The target is the bacterial ribosomal protein S18-alanine N-acetyltransferase.

Target sequence: MRRRHVAEVLPIEHASYPRPWTAGVFHSEIEMMRRGERHYLIARDGNEIVGYGGVMFVVDDAHVTNIAVAARRQRQGIATRLLAELAWDAIDHGCVALTLEVRVSNTGAQALYREFGFVPAGVRKRYYENVEDAIVMWCNDLALPEYRDRLRELCPEVDR

Starting minibinder: MSEVERVAYEVKDKLVRALEKGERAYKRGEITLEEFQEVAQAAEEAYDEKFRPVGENDLQADLQVVEPIFIELLRELRLIRERMQ

Every structure and binding effect we discuss is a computer prediction, and none comes from an experiment.

## R52L

We begin with R52L in the binder's second helix. Arg52 hydrogen-bonds to the backbone of target Lys125, rests against Tyr127 and sits near the similarly charged Arg124. The mutation is predicted to diminish binding. No reliable bound arrangement emerges, so perhaps the binder, at this stage, depends on a hydrogen bond that leucine's side chain cannot make.

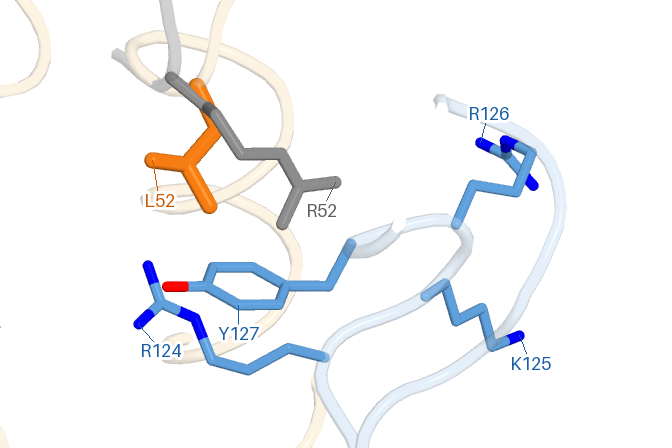
R52L overlaid on the earlier pose, with the old side chain gray, the new one orange, and target residues Arg124 to Tyr127 blue. In every panel, a dashed line is a polar contact in that particular model; some don't hold up in repeat predictions, and the text doesn't count them.

## E45P+R52E

E45P+R52E changes that same arginine along with Glu45, which forms a salt bridge with target Lys125. This pair is also predicted to diminish binding, and its placement is uncertain. Proline may disturb the helix, but we cannot separate that from the charge reversal.

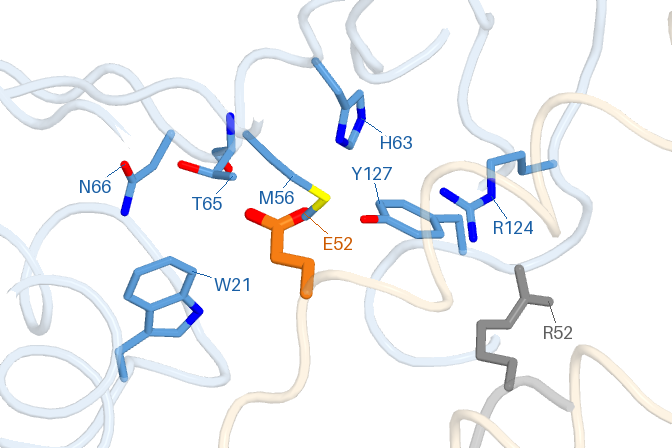
R52E overlaid on the earlier pose, with target residues including Arg124 and Tyr127.

## E67D

In the third helix, E67D shortens a glutamate that touches target Met56 and His63 and pairs with Arg124, close to Glu101. The prediction is diminished binding, so the start remains the running best. There is no dependable pose, though aspartate may simply fall short of the arginine.

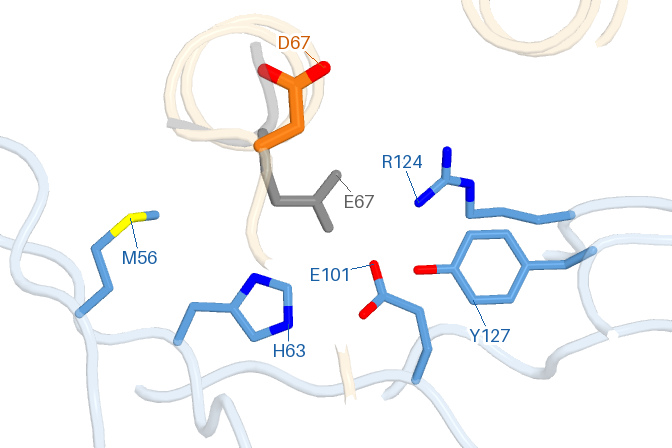
E67D among target Met56, His63, Glu101, Arg124 and Tyr127.

## G55R

Binder Gly55, in the second helix, has no consistent target contact. G55R is predicted to boost binding greatly and becomes the running best.

Arg55 lies against target Tyr127 and makes a backbone hydrogen bond to Arg19, despite the nearby positive Arg124. Binder Gln41 and Glu56 gain hydrogen bonds to target Val123 and Arg19, respectively, while binder Arg52 leaves target Tyr127 and Arg124 for the vicinity of Arg126. The added contacts probably help, and replacing flexible glycine may steady the helix.

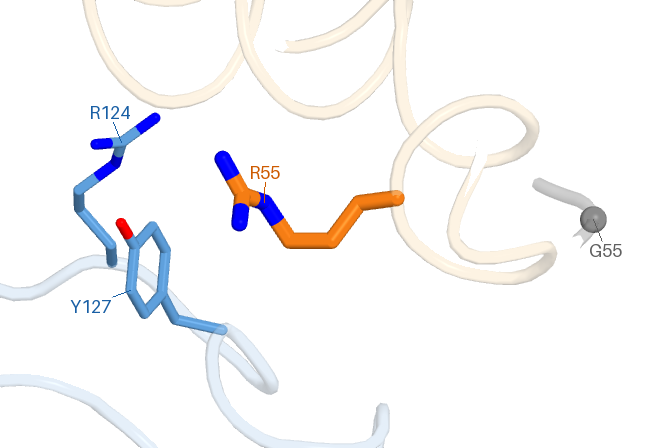
G55R near target Arg124 and Tyr127, with the old binder overlaid on the new pose.

## R55L

What happens when R55L puts leucine at this contact with target Tyr127? It is predicted to diminish binding. Both the tyrosine contact and the backbone bond to target Arg19 survive, so the contacts alone do not explain arginine's advantage.

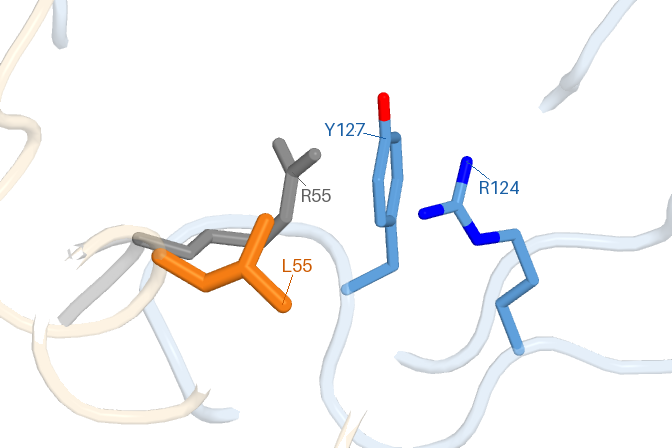
R55L beside target Arg124 and Tyr127.

## E49D

Next, E49D shortens the glutamate that pairs with target Arg126. Predicted binding diminishes sharply. Asp49 has no lasting contact, the binder shifts, and its Gln41 loses the bond to target Val123. Keeping the charge is apparently insufficient without the reach.

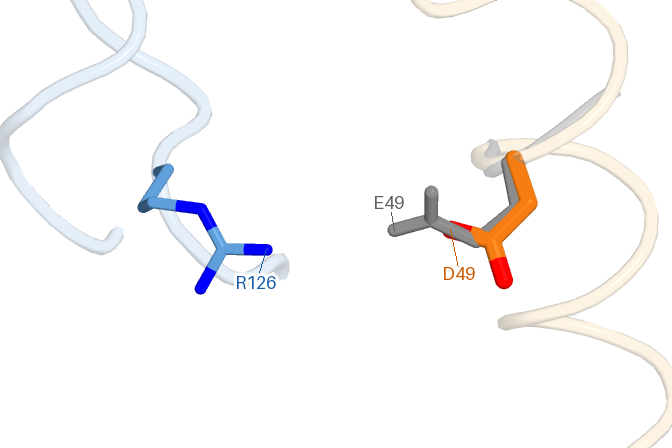
E49D beside target Arg126.

## F70G

F70G removes a ring that leans on target Arg124. This design is predicted to diminish binding severely. Gly70 offers no replacement contact, and both lost packing and a floppier third helix could contribute.

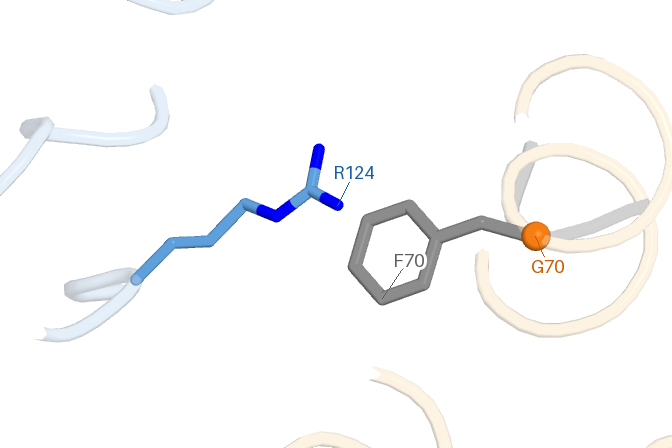
F70G beside target Arg124.

## E45D+I71V

E45D+I71V trims two side chains: Glu45, which touches and pairs with target Lys125, and Ile71, which sits against target Val58 and His63. Together they are predicted to boost binding, and both enter the running best. Asp45 keeps the salt bridge, while Val71 keeps both neighbors and adds target Met56. The smaller residues may fit more snugly, although neither can take the credit alone.

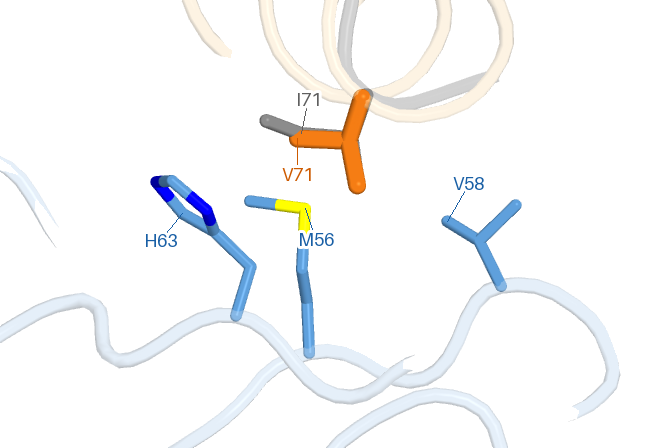
I71V with target Met56, Val58 and His63.

## F51M+F70Y

In F51M+F70Y, we replace Phe51, which has no regular target partner, and Phe70, the ring against target Arg124. Predicted binding is essentially unchanged, and neither mutation is kept. Met51 stays unengaged and Tyr70 preserves the ring contact. Other contacts may balance out: target Asn130, for example, trades binder Glu56 for binder Arg52.

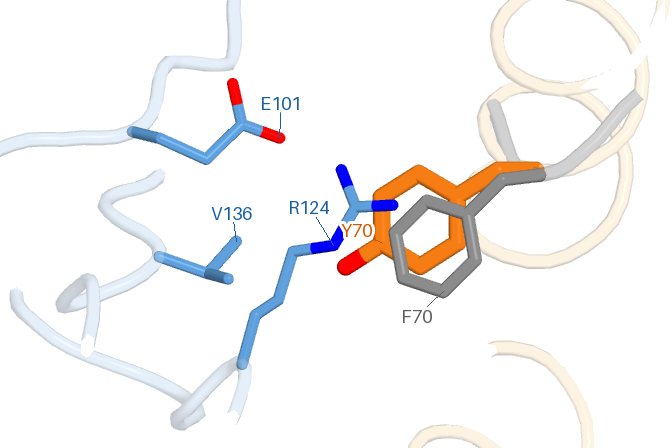
F70Y with target Glu101, Arg124 and Val136.

## E56D

Binder Glu56 makes a backbone hydrogen bond to target Arg19, and both touches and hydrogen-bonds to target Asn130. E56D is predicted to diminish binding substantially. The binder can no longer be placed with confidence, which suggests that glutamate's extra length matters beside these target loops.

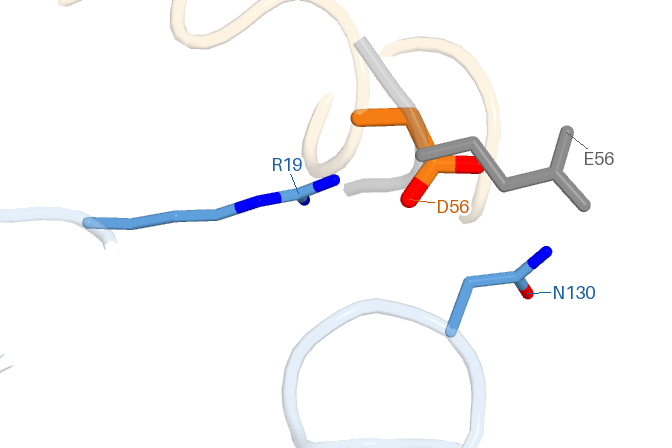
E56D overlaid on the earlier pose, near target Arg19 and Asn130.

## D58P

D58P takes us into a binder loop, where Asp58 rests against target Arg19. Here the prediction is greatly diminished binding. Pro58 loses that contact, and binder Gln60 lets go of target Trp21 and Thr22, although new contacts form elsewhere. Proline's rigid backbone probably distorts the turn into the third helix.

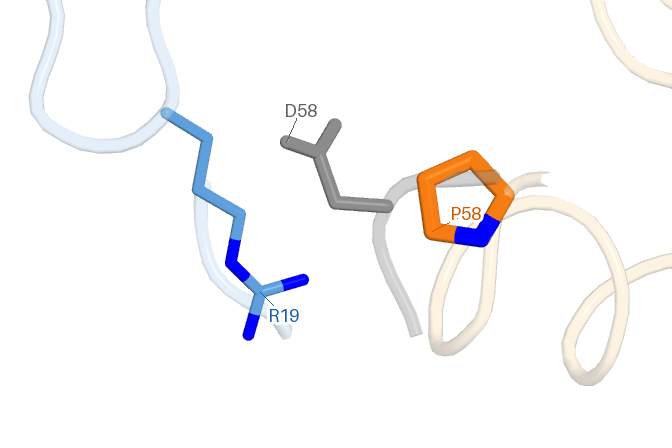
D58P beside target Arg19.

## E44I

E44I replaces a glutamate that only grazes target Ala121, Gly122 and Val123. The mutation is predicted to boost binding and joins the running best.

Ile44 still just brushes that strand, now including target Arg124. Farther away, binder Leu74 moves from target Trp138 to Val136, while binder Leu77 and Arg78 pick up target Trp138 and Asn140, respectively. The hydrogen bond from binder Glu56 to target Asn130 drops out. A hydrophobic residue may suit this largely nonpolar stretch, but the benefit could be indirect.

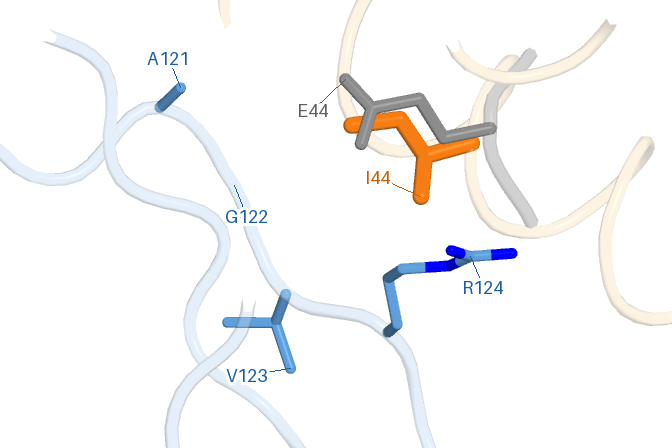
E44I alongside target Ala121 to Arg124.

## R52A

We return to binder Arg52, now bonded to the backbone of target Lys125 and close to Arg126. R52A is predicted to leave binding about the same, and is not carried forward. Ala52 makes no persistent contact. Relief from charge repulsion may offset the lost bond, or binder Arg55 may have made this position less important than it was initially.

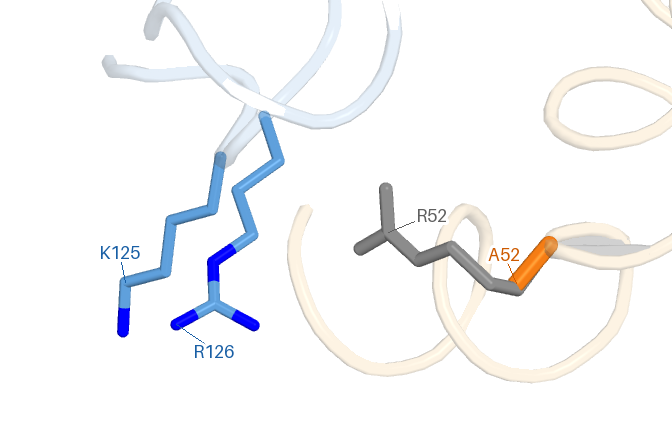
R52A near target Lys125 and Arg126.

## D58N

D58N removes the charge from the loop aspartate touching target Arg19. Predicted binding holds roughly steady, and the running best keeps aspartate. Asn58 maintains the contact, so, recalling proline, we can infer that shape and backbone freedom matter more here than charge.

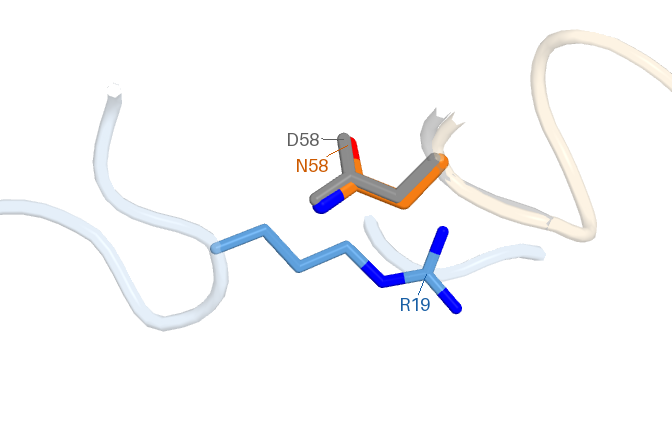
D58N beside target Arg19.

## F70I+E72R

F70I+E72R changes the ring against target Arg124 and the glutamate against target Val58. The combination is predicted to diminish binding markedly, leaving no trustworthy pose. Losing the ring would fit what we saw with glycine, but the charge reversal could also be responsible.

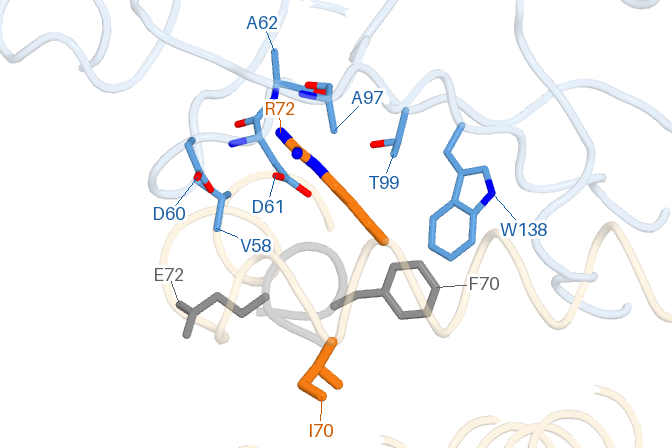
F70I+E72R overlaid on the earlier pose, with target residues including Val58, Asp60, Asp61 and Trp138.

## I44N

With I44N, a polar amide replaces the isoleucine skimming target Ala121 to Arg124. This is predicted to diminish binding. Asn44 has no stable contact, and binder Leu77 and Arg78 lose their respective holds on target Trp138 and Asn140, despite gains elsewhere. That supports the idea that isoleucine helps seat the binder as a whole.

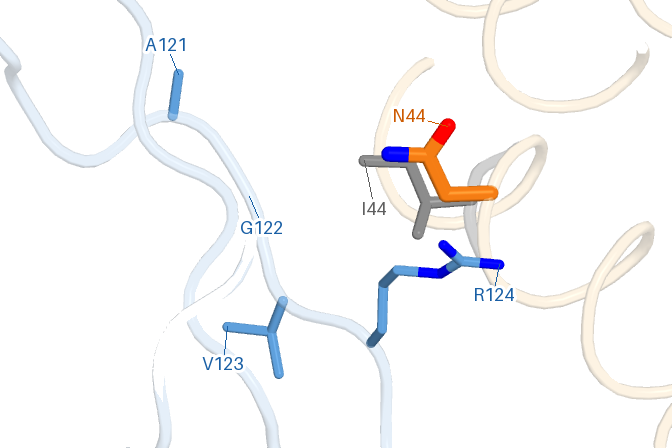
I44N alongside target Ala121 to Arg124.

## Q37R

Q37R alters a second-helix glutamine with no sustained target contact. Binding is predicted to diminish steeply. Arg37 has no such contact either, so the contacts leave this result unexplained.

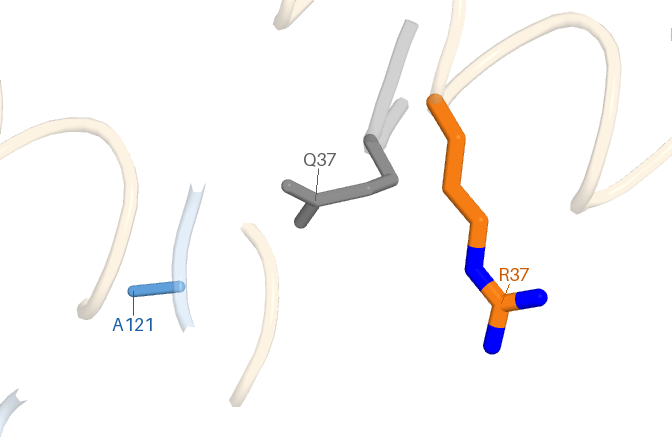
Q37R with target Ala121.

## Q37E+F70Y

Q37E+F70Y changes that same unengaged glutamine and the phenylalanine against target Arg124. The design is predicted to diminish binding. Glu37 finds no partner, Tyr70 retains its contact, and some contacts even appear elsewhere. Since tyrosine was tolerated earlier, suspicion falls on Glu37, but neither mutation appears alone.

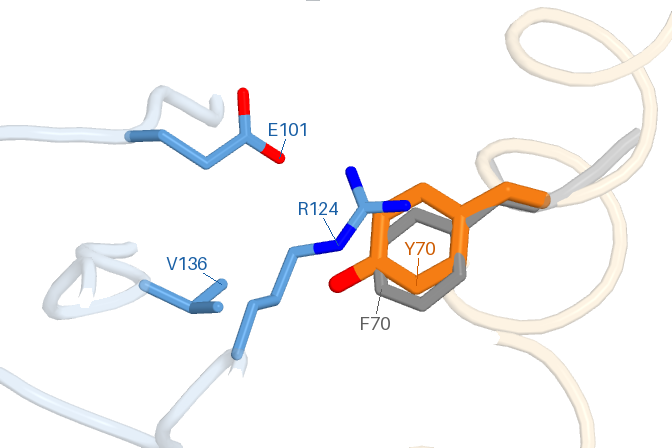
F70Y near target Glu101, Arg124 and Val136.

## What this target wants

The best design overall carries E44I+E45D+G55R+I71V and is predicted to bind far better than the start.

Final sequence: MSEVERVAYEVKDKLVRALEKGERAYKRGEITLEEFQEVAQAAIDAYDEKFRPVRENDLQADLQVVEPIFVELLRELRLIRERMQ

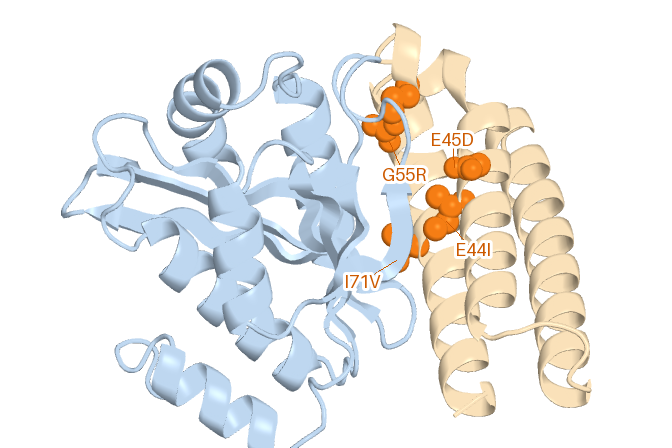
The final complex, with the target pale blue, the binder pale orange, and side chains that differ from the start as orange spheres.

On the binder's second helix, the predictions favor acidic residues facing the target's basic stretch: binder Asp45 pairs with target Lys125, and binder Asp48 with target Arg124. They also favor isoleucine at binder position 44, arginine at 55 against target Tyr127, and full-length glutamates at 49 and 56, although Glu49 has no steady contact in the final model. In the following loop, position 58 accepts aspartate or asparagine against target Arg19.

On the third helix, they favor Glu67 and an aromatic ring at 70, both meeting target Arg124. A compact hydrophobic residue at 71 covers target Val58 and His63, with valine's benefit seen only alongside binder Asp45. Binder Arg75 and Arg78, never varied here, complement the target's acidic Asp60 and Asp61.

The predictions argue against shortening the binder's glutamates at 49, 56 or 67, and against arginine at 37, asparagine at 44, leucine at 55, proline at 58 or glycine at 70. Position 52 calls for care: leucine is disfavored in the starting design, yet alanine is tolerated once the other mutations are in place.